# Side-chain replacements in a nanobody modelled against ZapA

The target is the bacterial cell division protein ZapA: MSDAQPISVSILDKEYKVACPVGEQTALLASAEYLDSKMREVRDSGKIIGSERVAVITALNITNDLLNANQTDNGISQDLTPRLKNLESKIIQVLEDARQLEN

The starting nanobody, numbered sequentially along its chain, is: QVKLQESGGGLVQPGESLTLSCAVSVRNGYVAVMGWYRQAPGKQREMVASISRRGTTVYLDSVKGRFTVSRDNTKNTVKLQMNSLKPEDTAIYYCNAVVIRYGRGSNYWGQGTQVTVSS

Predicted structure:
């Protein structure tokens, strides 16, 4: 019997078909909802134009949150907010420079 | 605190129908996915149906066409319409919710409601 099947997820109103092992469908749906919510936050900030740039910035924010969560496994956490904002600014600049070169 | 309240189980004859309902109370955050799992004696718990906030559904193959999951995002209520019930559907059915709070997702489970389809 098949233990994996494609399911459709919606992110920024675009459908993606993703192969999903049996037992992981609920987690995949939850990940899609979380990603969609985070991408809408970045897009709605008004600072990022273009779905690719929104996705890259969103992925960086999520990665930083993941790395910060791992660093707090013993209850010791550093405030990463200033570092995140600095990194965000650098990435926005790189993406804007690349956009201008494409024209 | 997240609370889940299930209802609707019972004893039925093969071919009959039941509707399970579950209300999820969430103070901070949102319910990304709601659904139903079941566990029969001596078996592993399995996903029966899940539905995302945007209405995407996934079903266990053996219940497709017989079971329908739906949710009301205003009330955070999920329902499972179970038609054409078979003895094989006998199990404890658990409401499940994945709640997103403070940038993290966590699973929450109801207490379970027994569904028995006489053999």

All structures and outcomes described here are computed predictions, with no binding measurement behind them.

1. The first round introduces Y30V, V98L and R104L into the starting nanobody, which serves as the reference, and predicted affinity falls sharply. In the reference, binder V98 in CDR3 rests on target A30, while Y30 only grazes target E33, Y34 and S37, and R104 grazes target A69. The variant cannot be placed reliably on ZapA, so its contacts offer no explanation. Leucine may be too long for the space over A30, but three simultaneous replacements leave that uncertain. The reference is unchanged.

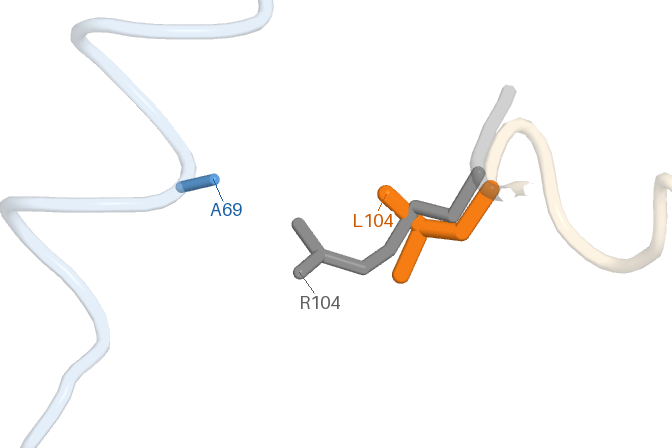
R104L near target A69, with the variant laid onto the earlier pose, the old side chain in gray, the new one in orange and target residues in blue. The close-ups each come from a single predicted structure, whose polar contacts are dashed; a bond that most other predictions lack is treated as absent in the text.

2. R53K and T56N, both in CDR2, are predicted to stabilize the complex. Binder T56 lay against target L29, whereas N56 reaches a target strand, where it packs on S8 and V9, hydrogen-bonds to the backbone of S8 and S10, and also bonds to the side chains of S10 and E15. An amide can both donate and accept hydrogen bonds, which suits the exposed edge of a strand. Binder position 53 trades its salt bridge with target E33 for packing and a backbone hydrogen bond. The new strand contacts are the likelier source of the gain, and both replacements enter the reference.

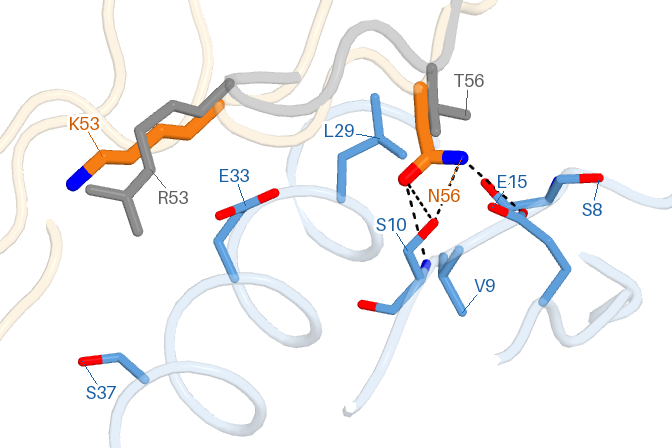
T56N and R53K with target S8, V9, S10, E15, L29, E33 and S37.

3. With V33L and N56A, predicted affinity is much lower, and no dependable pose emerges. Binder V33 in CDR1 had been seated on the helical patch formed by target T26, L29 and A30, where a longer leucine may not fit. Alanine at binder position 56 also lacks the amide that bonded to the strand. Either change could be responsible, and neither is kept.

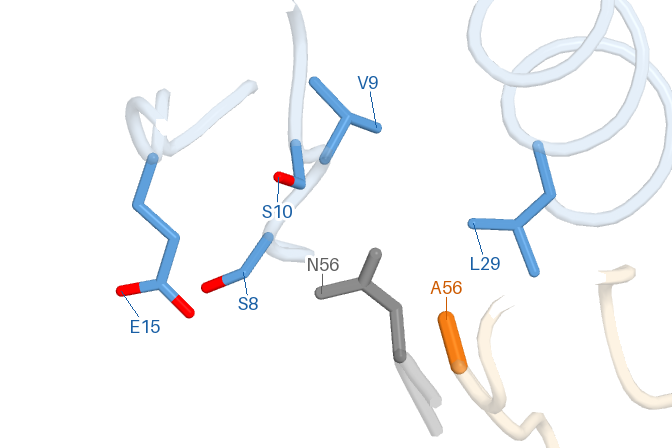
N56A with target S8, V9, S10, E15 and L29.

4. The combination Y30W, Y102R and G105A comes out ahead in the prediction. Where binder Y30 made only glancing contact, W30 in CDR1 packs against target E33, Y34 and S37. The broader indole ring plausibly covers this stretch of helix more fully. Binder positions 102 and 105 make no lasting contact before or after, which points to the tryptophan without isolating its effect. This variant becomes the reference.

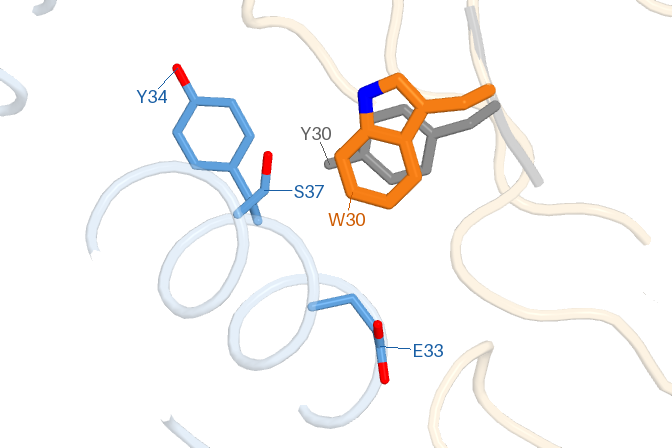
Y30W with target E33, Y34 and S37.

5. A32V, N56S and A105F together are predicted to be strongly deleterious. The shorter serine at binder position 56 loses the hydrogen bonds to the strand and merely brushes target S10 and L29. Binder V32 touches the same target residues as the alanine did, A30 and E33, and F105 adds packing on target A30 and Y34. The lost bonds may explain the decline, as may crowding around A30. The reference stands.

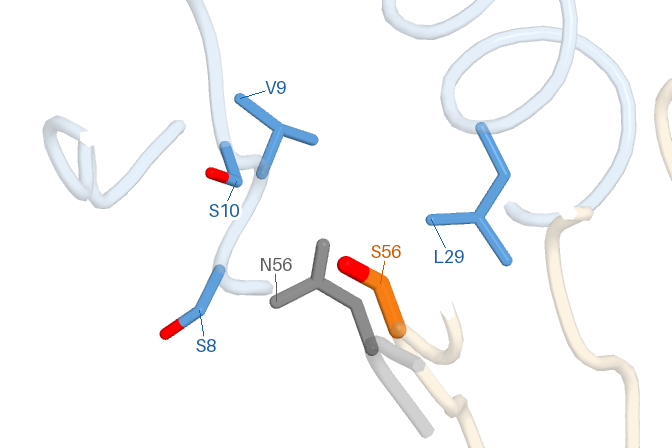
N56S with target S8, V9, S10 and L29.

6. The CDR3 replacements R101Y, R102A and S106A are predicted to be neutral. None of these binder positions holds a steady contact with ZapA in either form, which is consistent with two positive charges being removed to little effect. The replacements are not carried forward.

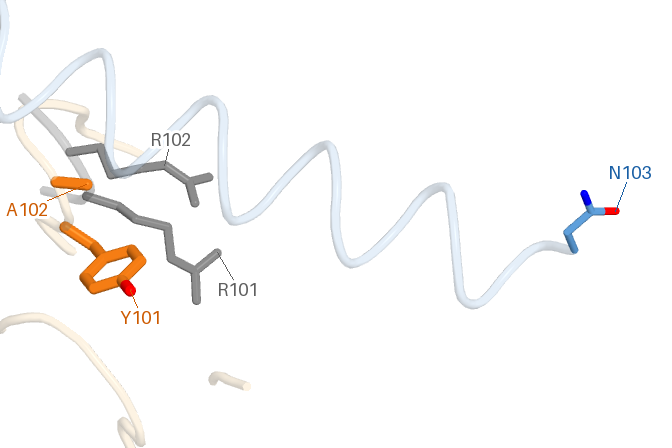
R102A and R101Y with target N103.

7. Predicted affinity falls with W30F, R54G and N107D. The smaller ring of binder F30 keeps target E33 and S37 but loses Y34. Binder R54 had packed on target S10, E33 and R40 and formed a salt bridge with D36, although it sat close to the like charge of R40. Glycine retains only the backbone hydrogen bond to E33 and may make CDR2 more flexible. Binder position 107 stays out of contact. The pose also shifts, making the loss hard to assign, and the reference is retained.

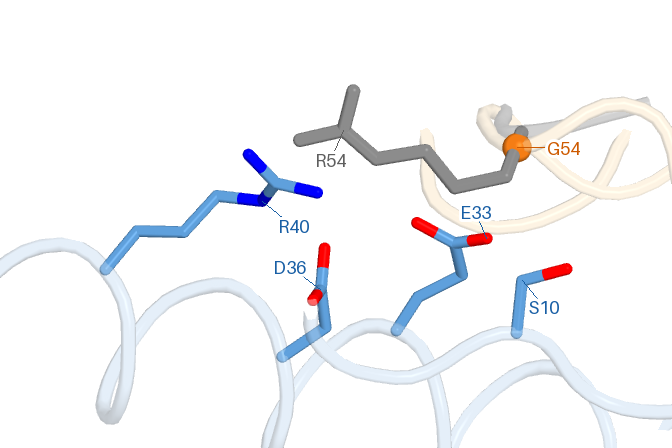
R54G with target S10, E33, D36 and R40.

8. A32V, N56T and A105F are predicted to destabilize the complex greatly. Back at binder position 56, threonine leaves the strand and rests on target L29. Binder V32 still meets target A30 and E33, while F105 lies on A30, S31 and Y34. Binder R54 gains a hydrogen bond to the backbone of target S10 but loses its backbone bond to E33, and binder S52 stops packing on E33. Because this round shares A32V and A105F with round 5, the two results cannot separate added bulk from the loss of asparagine. The variant is set aside.

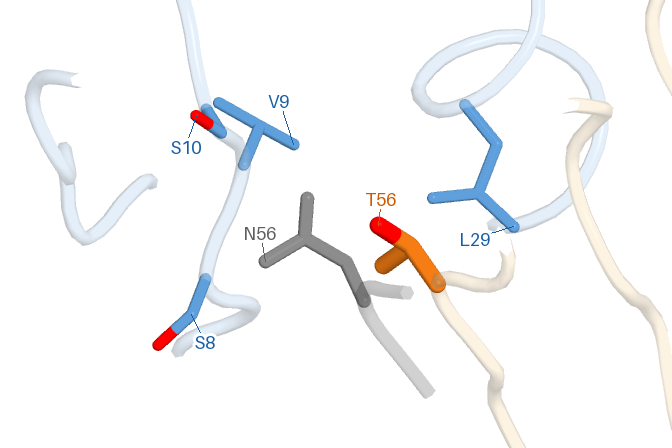
N56T with target S8, V9, S10 and L29.

9. A variant carrying I100M, R104D and S106D comes out behind in the prediction. Binder I100 packed on target Y34, and the longer, more flexible methionine reaches A30 as well, in a shifted pose. Neither aspartate contacts the target steadily. The contacts do not account for the decline, though the added negative charge could be unfavorable against an acidic protein. The reference stays the same.

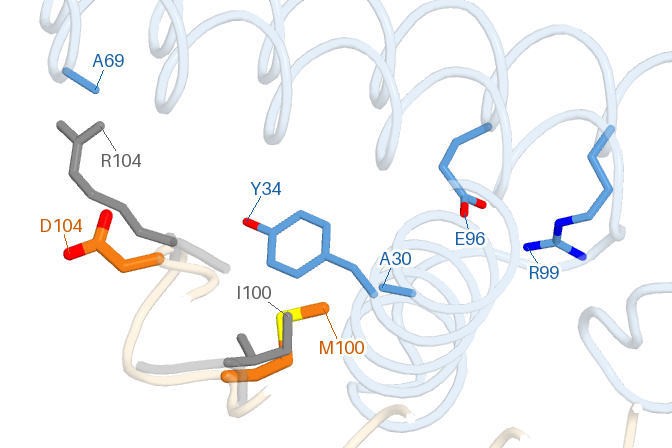
I100M and R104D with target A30, Y34, A69, E96 and R99.

10. For A32N, V33Y and N56T, predicted affinity is far lower. No credible pose is found, so only the former contacts can guide interpretation. Binder A32 and V33 lay close against the target helix around A30, where larger side chains may clash, and threonine removes the strand-binding amide of N56. None of the three is adopted.

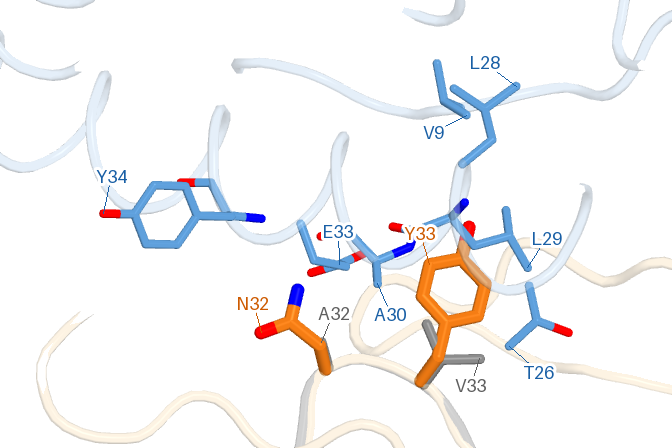
V33Y and A32N, laid onto the earlier pose, with target V9, T26, L28, L29, A30, E33 and Y34.

11. V31I, R54S and S106T are predicted to be beneficial. Binder S54 gives up the arginine's packing and its salt bridge with target D36, but keeps the backbone hydrogen bond to target E33 and adds another bond to that residue. It also removes a positive charge from beside target R40. Glycine in round 7 removed that charge too but had no hydroxyl, so the extra bond may matter, although the accompanying replacements differ. Binder positions 31 and 106 remain out of steady contact. All three replacements pass into the reference.

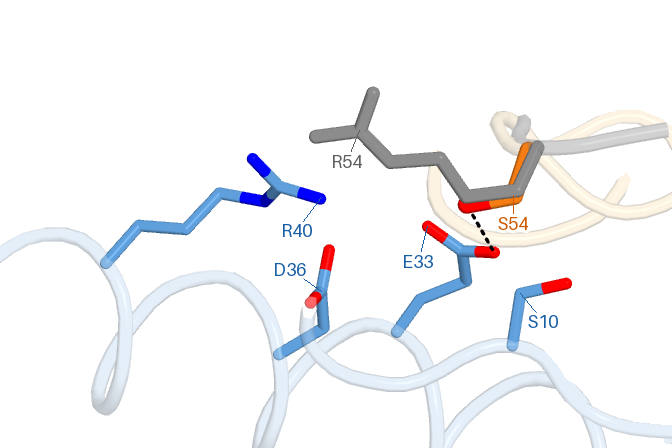
R54S with target S10, E33, D36 and R40.

12. Predicted affinity drops steeply with S54N, N56H and V58I. Binder N54 preserves the hydrogen bonds to target E33, and K53 gains a backbone bond to it. Binder H56 still packs on the strand and bonds to target S10 and now E15, but misses the backbone of S8. Binder I58 keeps target Q25 and L29 while losing I7. These modest losses do not clearly explain so large an effect, though three bulkier residues may fit poorly together in CDR2. The reference is kept.

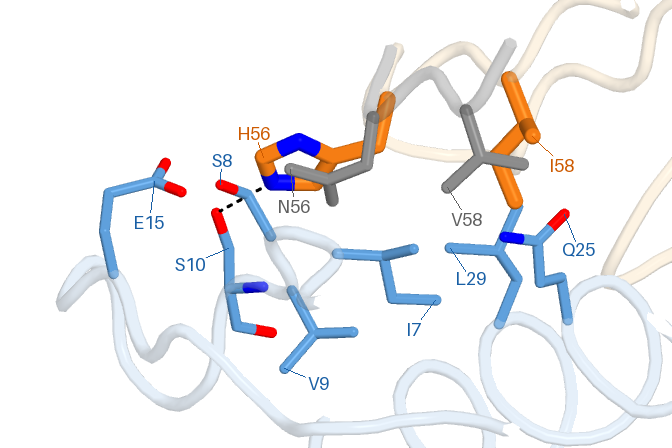
N56H and V58I with target I7, S8, V9, S10, E15, Q25 and L29.

13. W30F, N56D and R101D leave predicted affinity about level. Binder F30 again loses target Y34, and position 101 remains out of contact. Aspartate, similar in shape to asparagine, keeps binder position 56 packed on target S8 and V9 and bonded to S10, although it loses the S8 backbone bond and brings a negative charge near target E33. Unless the effects cancel, both contact changes are tolerated, suggesting that W30F alone does not explain round 7. The reference does not change.

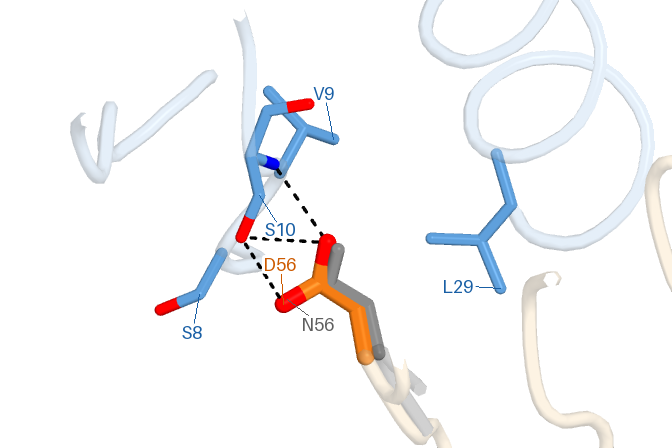
N56D with target S8, V9, S10 and L29.

14. The set K53T, S54H and G103L comes out far behind in the prediction. Binder T53 adds a hydrogen bond to target E33, H54 bonds to E33 and D36, and L103 packs on target Y34 and D65, where glycine had only skimmed Y34. However, the backbone hydrogen bond from binder position 54 to E33 disappears, as does the bond from N56 to the backbone of target S8. The new contacts may come at the expense of loop geometry. The variant is dropped.

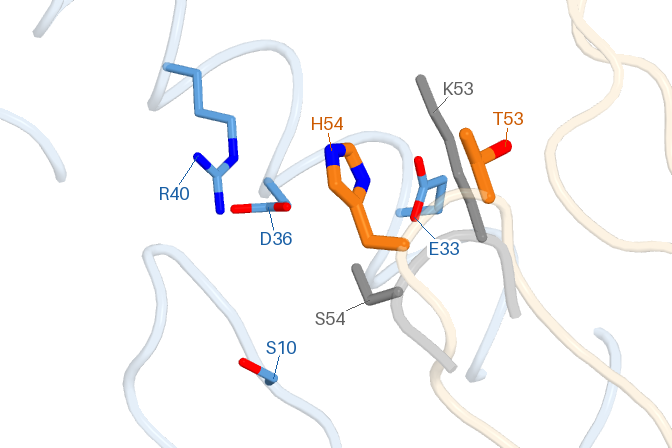
S54H and K53T with target S10, E33, D36 and R40.

15. W30N and V33W are predicted to destabilize the complex severely. Binder N30 loses the tryptophan's hold on target E33, Y34 and S37. Binder W33 covers target T26, L29 and A30 and bonds to E33, but the pose moves. Binder A32 leaves the helix, S52 loses its hydrogen bond to E33, and framework Y37 picks up contacts with target G23, Q25 and T26. The large ring at position 33 probably wedges the surfaces into a poorer arrangement. The reference remains in place.

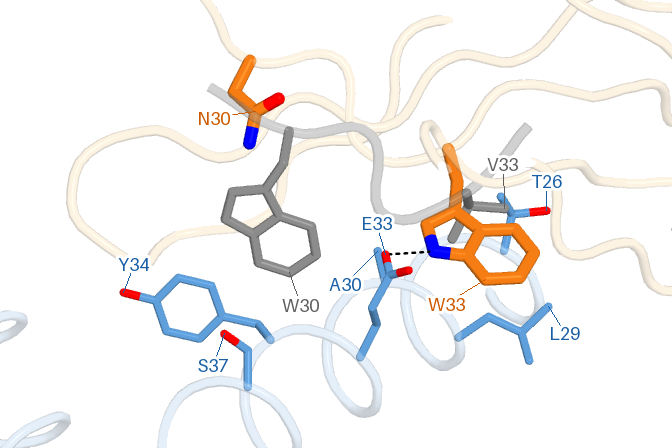
V33W and W30N with target T26, L29, A30, E33, Y34 and S37.

16. With S52K and N96R, predicted affinity is much lower and the binder has no well-defined position. Binder S52 had fitted against target L29 and E33, hydrogen-bonding to the latter, while N96 only just reached target T26. Lysine might seem a natural partner for E33, but long charged side chains may not fit at these sites. Neither replacement is retained.

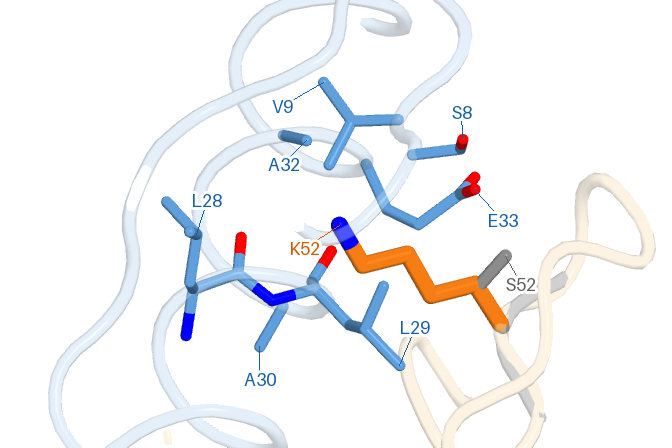
S52K, laid onto the earlier pose, with target S8, V9, L28, L29, A30, A32 and E33.

17. A32P, V33L and I100F are predicted to be highly deleterious, and the variant yields no trustworthy pose. All three binder positions had packed on the target helix between T26 and Y34. Proline constrains the backbone, while leucine and phenylalanine demand more room. As in round 3, V33L accompanies a large loss without being tested alone. The reference is unchanged.

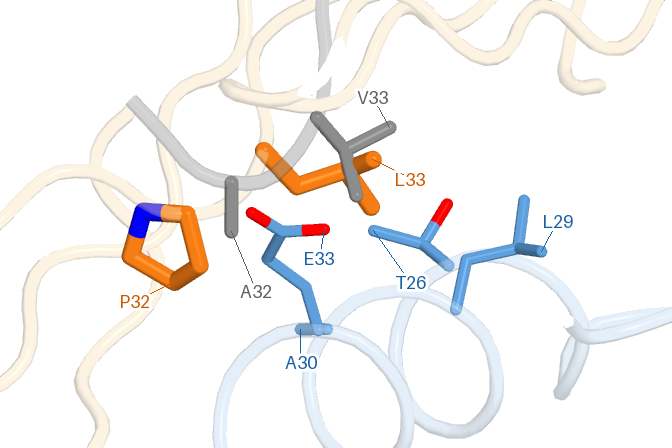
V33L and A32P with target T26, L29, A30 and E33.

The best design is the reference from round 11, which carries Y30W, V31I, R53K, R54S, T56N, Y102R, G105A and S106T. Its predicted affinity is far higher than that of the starting nanobody, and its interface is modelled with confidence.

Its sequence is: QVKLQESGGGLVQPGESLTLSCAVSVRNGWIAVMGWYRQAPGKQREMVASISKSGNTVYLDSVKGRFTVSRDNTKNTVKLQMNSLKPEDTAIYYCNAVVIRRGRATNYWGQGTQVTVSS

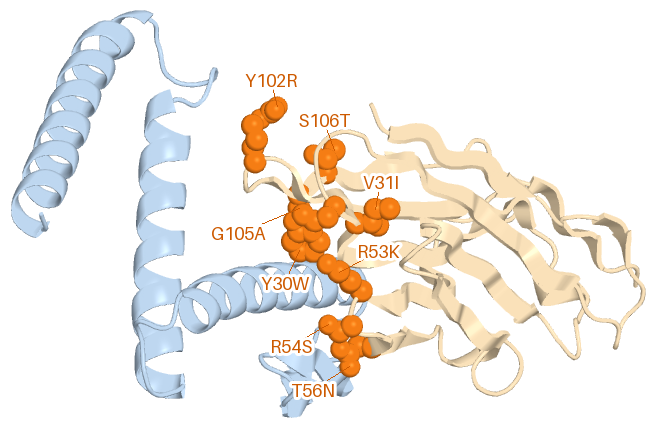
The final complex, with the target in pale blue, the binder in pale orange and side chains that differ from the start as orange spheres.

Against ZapA, the predictions favor compact side chains over the helical patch at target T26, L29 and A30, supplied by binder A32, V33 and V98. Binder Y37 and S50 hydrogen-bond to target T26, and V58 covers target I7, Q25 and L29. Further along the helix, a broad aromatic ring at binder position 30 and isoleucine at 100 suit the surface around target Y34. Target E33 is best served by small hydrogen-bonding residues at binder positions 52 and 54, with K53 packed alongside. The target strand from S8 to S10 favors asparagine at binder position 56, with aspartate apparently tolerated.

The predictions argue against enlarging binder positions 32, 33 and 52, crowding CDR2, or giving up the strand contacts of position 56. Every variant that did so came out far behind, although each carried more than one replacement. Binder positions 101, 102 and 106 make no steady contact and appear more permissive.